Reading the interface of a minibinder against NHL repeat containing 4

Target, NHL repeat containing 4 from Boreoeutheria (possibly a single domain): MLGLEGPCWVGPGPDGGLAVSEEFGDVWLFGSACQPLGSLGVLKGHAFGNPAGVCTDVEGSVIVADEQGRRVTLFPRAREPVCLVSEGLGRPLGVACAPQGQLVVADAGDGCIKVYQYHSEPA

Starting minibinder, 69 residues: QYYLVVFINGKEVMEYPSSSKDLSRKEVLYLMSKVLIYIAEEYGDEEFLKETLKWSEIQQAVLDALDNQ

Predicted complex (target, then binder):
């Protein structure tokens, strides 16, 4: 049941699933059969301002752009969240990750798209 | 007149005209999709291209549904 009250962003979740950002709310995860898996706010003890763009990298880590928090945060499967970008952002709305380790961030407030290289530390 | 500038690996690769510095959600979706398609083609990654197009269509459908509320 996706009874969404306001604007939301959707993206690939871990293991072929779905991640859904709720305006001024949480990021909800669903499995490949659309079964609810919980939320990042509860599972990782994280407080979002306004989660927007969401994606999952090749290692299964979820990445979320927080428009109000003005940061992009990585949520690894079994580790604490890691802030990937926290400076120079006006209104980060879009985020995506490409397989070669590129992180693409659309900053709606600055009218630009920035591409970063990042590394999820291997186990 | 504003221009959106895209840098990949420190090199400017694309510019898009914009009427405003403050992008809408649909503009963000459009531009993000263009950048991701460019990356997919640069690396010859057909699977990433297919995933990019799939999620772009899904997100567009969500934005369209919200506009109809």
């Amino acid at each position: 049941m996706l009874g969404l009250e306001g604007p939301c962003w959707v993206g690939p979740g871990p293991d072929g699933g779905l991640a859904v950002s709720e305006e001024f709310g949480d990021v909800w995860l669903f499995g490949s059969a659309c079964q609810p898996l919980g939320s990042l706010g509860v599972l990782k003890g994280h407080a979002f301002g306004n989660p927007a763009g969401v994606c999952t990298d090749v290692e299964g880590s979820v990445i979320v752009a927080d428009e109000q928090g003005r940061r992009v945060t990585l949520f690894p499967r079994a580790r604490e969240p890691v802030c990937l970008v926290s400076e120079g952002l006006g209104r980060p709305l879009g985020v995506a990750c490409a397989p070669q380790g590129q992180l693409v961030v659309a900053d709606a407030g600055d009218g630009c798209i920035k591409v970063y290289q990042y590394h999820s530390e291997p186990a | 007149q504003y221009y959106l500038v895209v840098f990949i690996n420190g090199k400017e690769v694309m510019e898009y005209p914009s009427s405003s510095k403050d992008l809408s959600r649909k503009e963000v979706l459009y531009l993000m999709s263009k950048v991701l398609i460019y990356i997919a083609e640069e690396y010859g990654d057909e699977e990433f291209l297919k995933e990019t197009l799939k999620w772009s269509e899904i997100q567009q459908a969500v934005l369209d549904a919200l506009d109809n509320q």

The site is largely a nonpolar surface of strands. Binder helix 1 lays V28, M32, V35 and L36 across target W9, L93 to A96, V104, A106 and I113. Helix 2 sets F48 against target A98 and P99, then follows the target stretch from P12 back to P7. Binder strand 1 lies beside target G111 and I113, while binder D22 and R25 form salt bridges with target R91 and E23, respectively.

All structures and binding outcomes here come from computational prediction, and none is measured. Each variant is made from, and compared with, the best design so far, called the incumbent.

1. In the computational screen, L36D/V62D is predicted to weaken binding greatly. Binder L36 rests on target A96 and V104, and binder V62 on target V10. The variant has no reliable bound structure, so its contacts are unknown. Burying carboxylates against nonpolar side chains probably costs hydration with little in return.

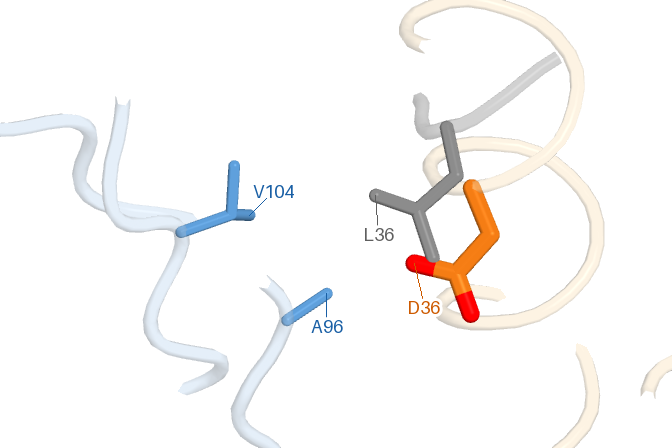
L36D with target A96 and V104; close-ups show the old side chain in gray, the new one in orange and target residues in blue. Only one of the repeated predictions is pictured each time, with dashes for its possible hydrogen bonds; the text counts only contacts that most of the models share.

2. Following F48M/W55Y, the binder is expected to bind much more weakly. In the incumbent, F48 covers target A98 and P99, and W55 spans target V10, G11, P12 and L18. The variant cannot be placed with confidence. Broad aromatic faces may suit these patches, though either mutation could account for the loss.

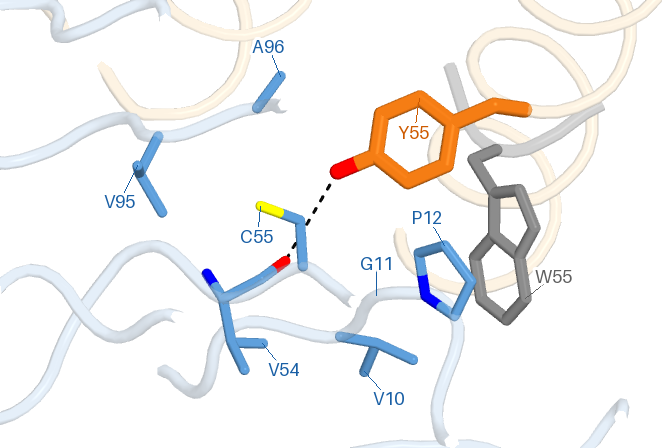
W55Y with target residues including V10, G11 and P12.

3. Given M32S/I39V, the model expects sharply diminished binding. Binder M32 reaches target G94 to A96, V104, A106 and I113, whereas I39 only grazes target A98, Q102 and V104. No dependable complex emerges. Both side chains shrink, and a small polar serine plausibly leaves the central hydrophobic patch unfilled.

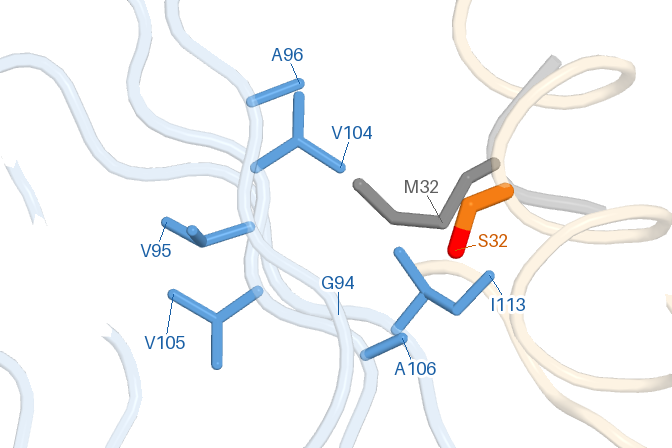
M32S with target G94 to A96, V104 to A106 and I113.

4. Against the incumbent, D22S/M32F is predicted to lose heavily on binding. Serine removes the charge that pairs with target R91, and phenylalanine puts a rigid ring where the flexible binder M32 sits. Crowding or the missing salt bridge could be responsible, but the binding geometry is too uncertain to tell.

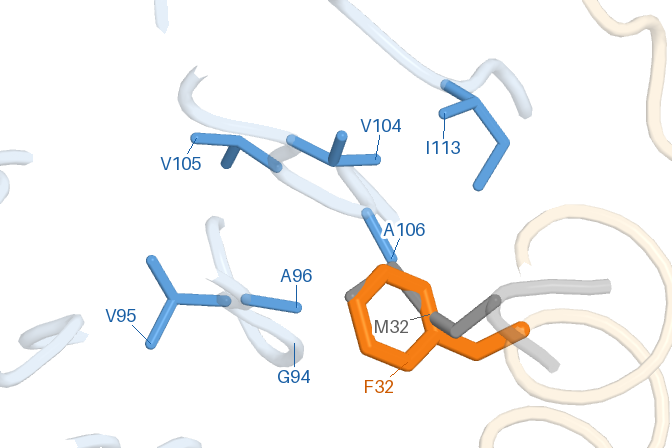
M32F with target G94 to A96, V104 to A106 and I113.

5. In terms of predicted binding, R25Y/M32D is a long step backward. Binder R25 lies against target P7 and W9 and pairs with target E23. Tyrosine cannot keep that salt bridge, and aspartate brings charge to the nonpolar patch under position 32. Both are plausible costs, although there is again no trustworthy complex to inspect.

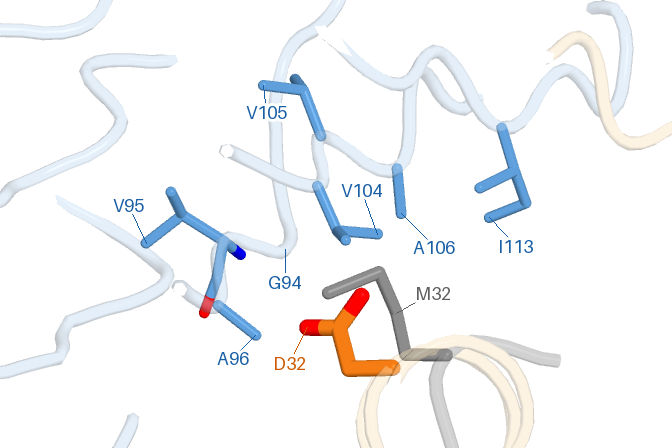
M32D with target G94 to A96, V104 to A106 and I113.

6. The screen predicts that I8M/L66R strengthens binding. Binder L66 simply leans on target P7, whereas R66 hydrogen-bonds to its backbone and forms a salt bridge with target E23. Binder M8 firms up a marginal contact with target V115, and binder V5 and F7 gain backbone hydrogen bonds to the target strand containing G111 and I113. Binder R25 loses target P7. Charge pairing and strand pairing may both help, and this variant becomes the incumbent.

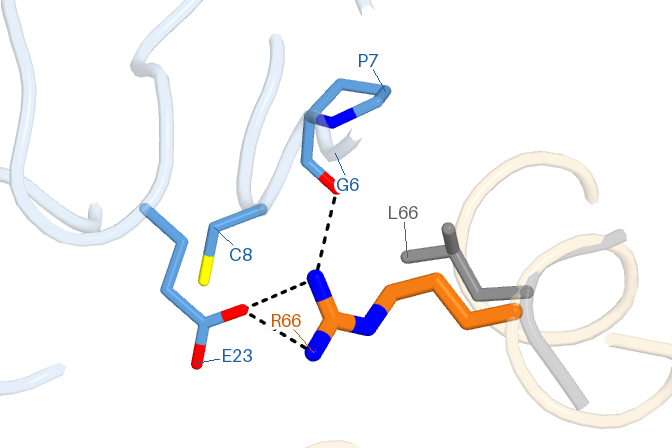
L66R with target G6, P7, C8 and E23.

7. Following D45M/Q59Y, modelled binding is far weaker. Binder D45 hardly meets target P99, but Q59 hydrogen-bonds to the backbone of target C8 and V10 and touches target W9. The variant finds no convincing placement, perhaps because a bulky tyrosine cannot reproduce the donor and acceptor geometry of the glutamine amide.

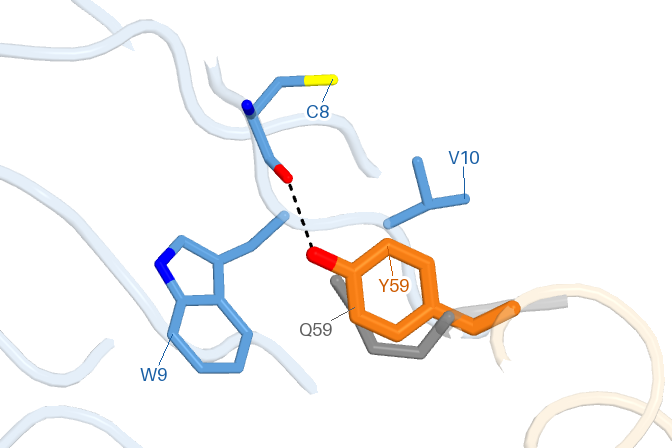
Q59Y with target C8, W9 and V10.

8. Given L4P/Y43T, the model expects essentially unaltered binding. Binder P4 gives up the contact with target G111, and T43 loses the hydrogen bond to target Q102 and only brushes target Q100. Strand 1 also sheds some packing and backbone hydrogen bonds, consistent with proline's poor fit in strands. The contacts do not explain why this costs so little. The incumbent stays.

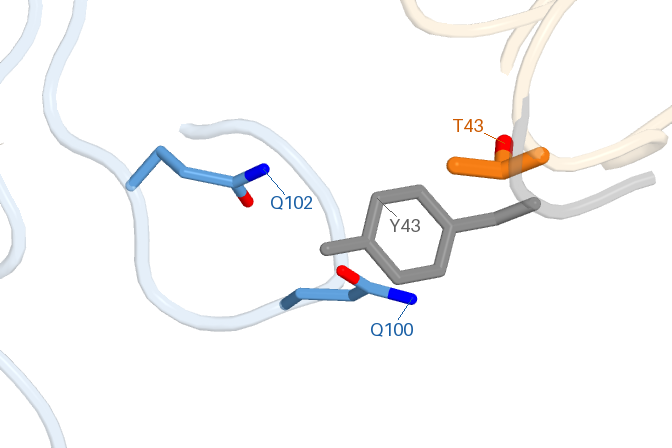
Y43T with target Q100 and Q102.

9. Against the incumbent, K21F/W55L loses by a wide margin in predicted binding. Binder F21 gains contacts with target G109 and D110, where lysine scarcely reached the target. However, L55 keeps only target P12 from the patch that tryptophan covered, and binder V62 loses target V10. Reduced coverage by helix 2 probably outweighs the new loop contacts.

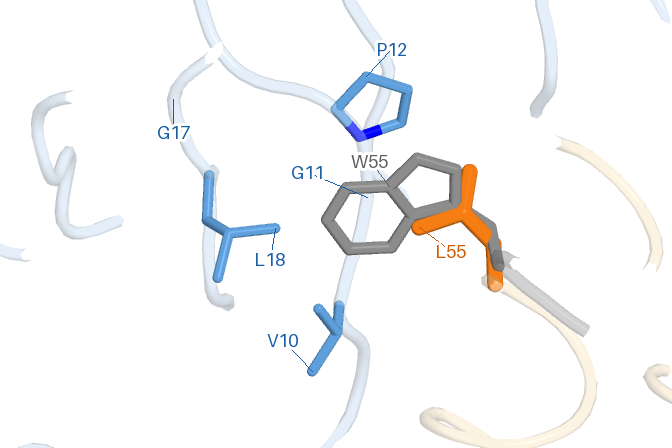
W55L with target V10, G11, P12, G17 and L18.

10. In terms of computed binding, L4V/V5R is an improvement. Binder V4 touches target C112 and I113 in addition to G111, while R5 retains the backbone hydrogen bonds to target G111 and I113. Helix 1 loses some contact with target A106 and I113. Valine's preference for strands may help, but its effect is not separated from arginine's. Both mutations are carried forward.

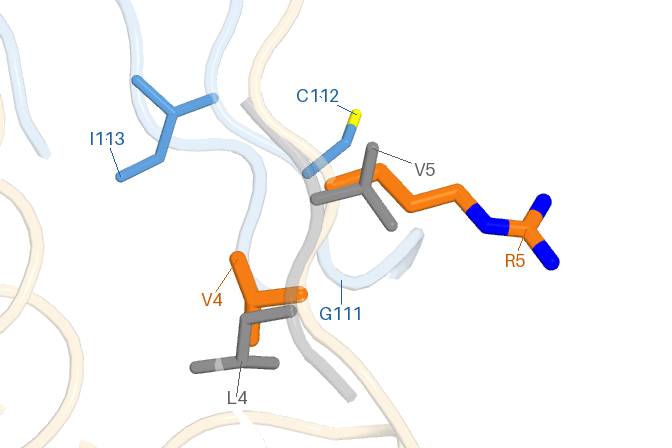
L4V/V5R with target G111, C112 and I113.

11. In the screen, V4L/F48L is predicted to weaken binding severely. Binder L4 touches the same target residues as V4. Binder L48 retains target A98 and P99 but loses C97. Elsewhere, binder F7 and L36 lose target K114 and V104, respectively, while V28 regains target A106. The phenyl ring may seat the helices better, although reverting position 4 could also contribute.

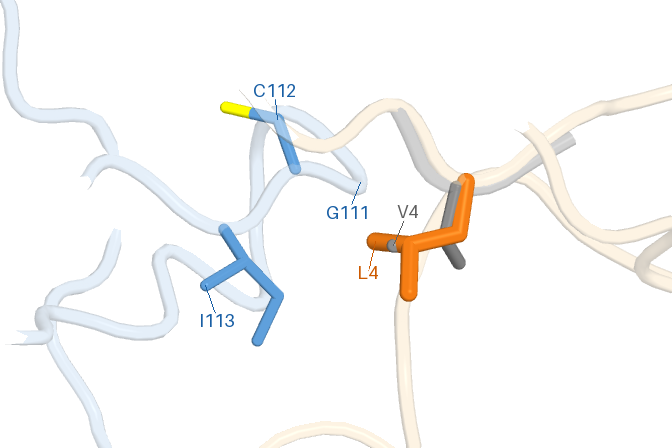
V4L with target G111, C112 and I113.

12. Following M8I/L31Y, the binder is predicted to bind more strongly. Binder position 8 still contacts target V115, and Y31, like the leucine before it, only skims target I113. Binder V28 and Y43 pick up target A108 and P99, respectively, while V4 and F48 lose some packing. These mixed shifts offer no clear explanation. The variant becomes the incumbent, with the starting isoleucine back at position 8.

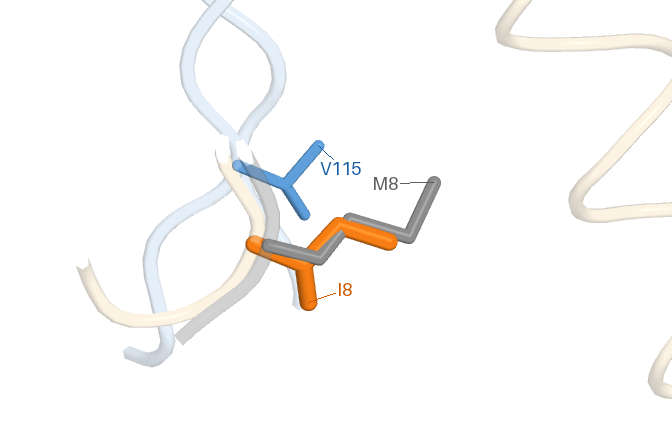
M8I with target V115.

13. Given I8L/R66Q, the model expects greatly diminished binding. Binder L8 keeps the contact with target V115. Binder Q66 still hydrogen-bonds to the backbone of target G6 and rests on P7, but loses the hydrogen bond to target P7, the contact with C8 and the salt bridge with E23. The missing positive charge is a plausible cause, though packing along helix 1 shifts too.

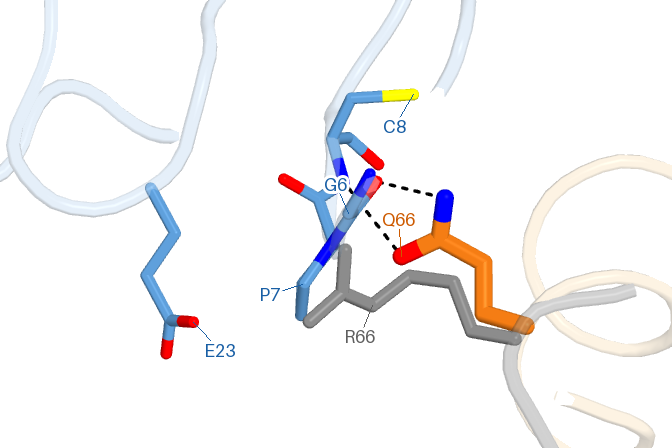
R66Q with target G6, P7, C8 and E23.

14. Against the incumbent, R5W/I8M is expected to lose badly on binding. Binder W5 preserves the backbone hydrogen bonds to target G111 and I113, and M8 still meets target V115. Only the contact between binder Y43 and target P99 disappears, leaving the size of the loss unexplained.

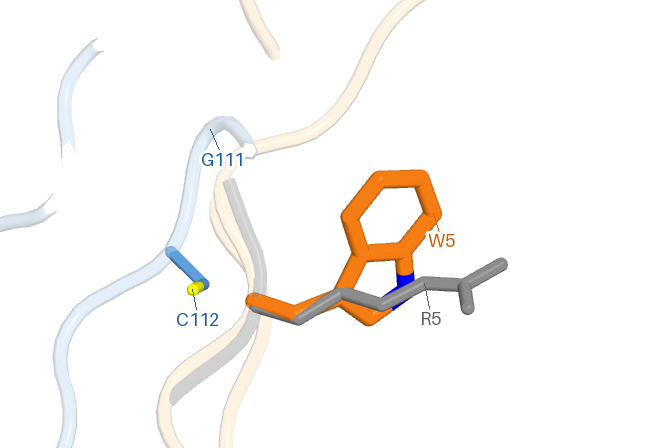
R5W with target G111 and C112.

15. For predicted binding, W55M/I58M is a step backward. Binder M55 reaches the same target residues as tryptophan, and M58 settles on target V10 and L18, where isoleucine only grazed V10. Binder V62 and R66, however, both lose target C8. Flexible chains may cover this patch less effectively than a rigid, flat ring.

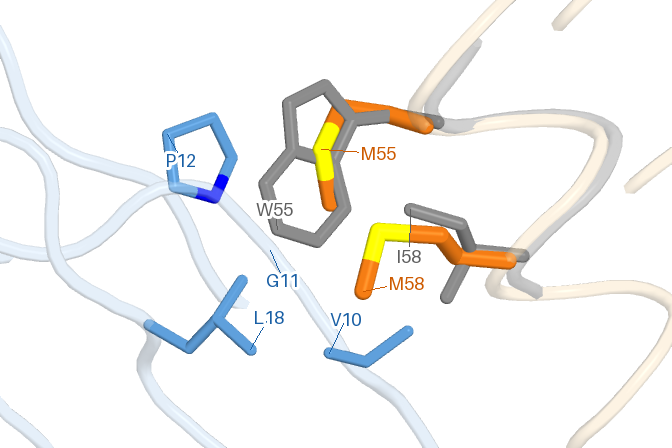
W55M/I58M with target V10, G11, P12 and L18.

16. The screen predicts that D22E/M32L/Y43N strengthens binding. Binder E22 keeps the salt bridge with target R91 and adds contact with target G109. Binder L32 touches target G94 and V104 in place of methionine's G94 to A96 and A106, and binder Y31 now rests on target I113. Binder N43 gives up tyrosine's packing and hydrogen bond, scarcely reaching target Q102. Preserving the charge at 22 and the aliphatic character at 32 may allow a better fit, but no single mutation can be credited. All three are kept.

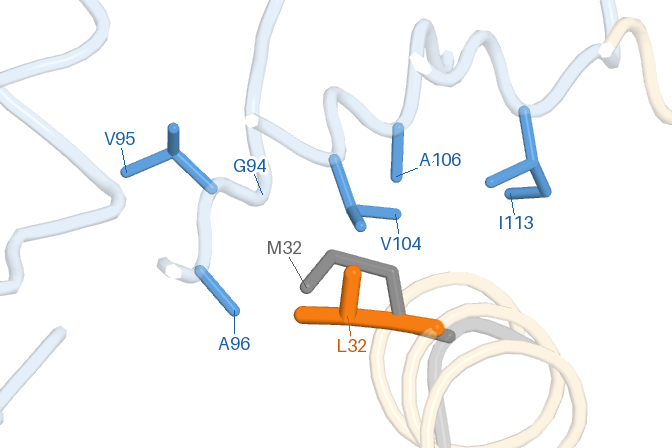
M32L with target G94 to A96, V104, A106 and I113.

Variant 16 is the best design overall, with a confidently modelled interface and far better predicted binding than the start. It carries L4V/V5R/D22E/L31Y/M32L/Y43N/L66R.

Final sequence: QYYVRVFINGKEVMEYPSSSKELSRKEVLYYLSKVLIYIAEENGDEEFLKETLKWSEIQQAVLDARDNQ

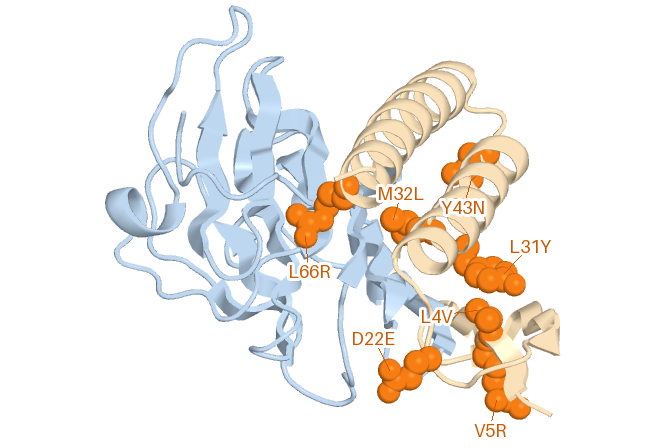
The final complex, with the target in pale blue, the binder in pale orange and side chains that differ from the start as orange spheres.

For this target, the predictions favor a hydrophobic center bordered by specific polar contacts, though grouped mutations make each positional preference an inference. Binder helix 1 supplies aliphatic side chains at 28, 32, 35, 36 and 39. Helix 2 does best with aromatic F48 and W55, and with Q59 to hydrogen-bond to the target backbone. Binder residues 5, 7 and 9 pair backbone to backbone with target G111 to V115, and the favored strand carries V4, R5 and I8. At the rim, an acid at binder 22 meets target R91, and arginines at 25 and 66 meet target E23. Binder position 43 appears tolerant of smaller polar residues.

The predictions disfavor variants that put aspartate at binder 32, 36 or 62, serine or phenylalanine at 32, smaller side chains at 48 or 55, or bulky aromatics at 5 or 59, as well as those that remove the charges at 22, 25 or 66.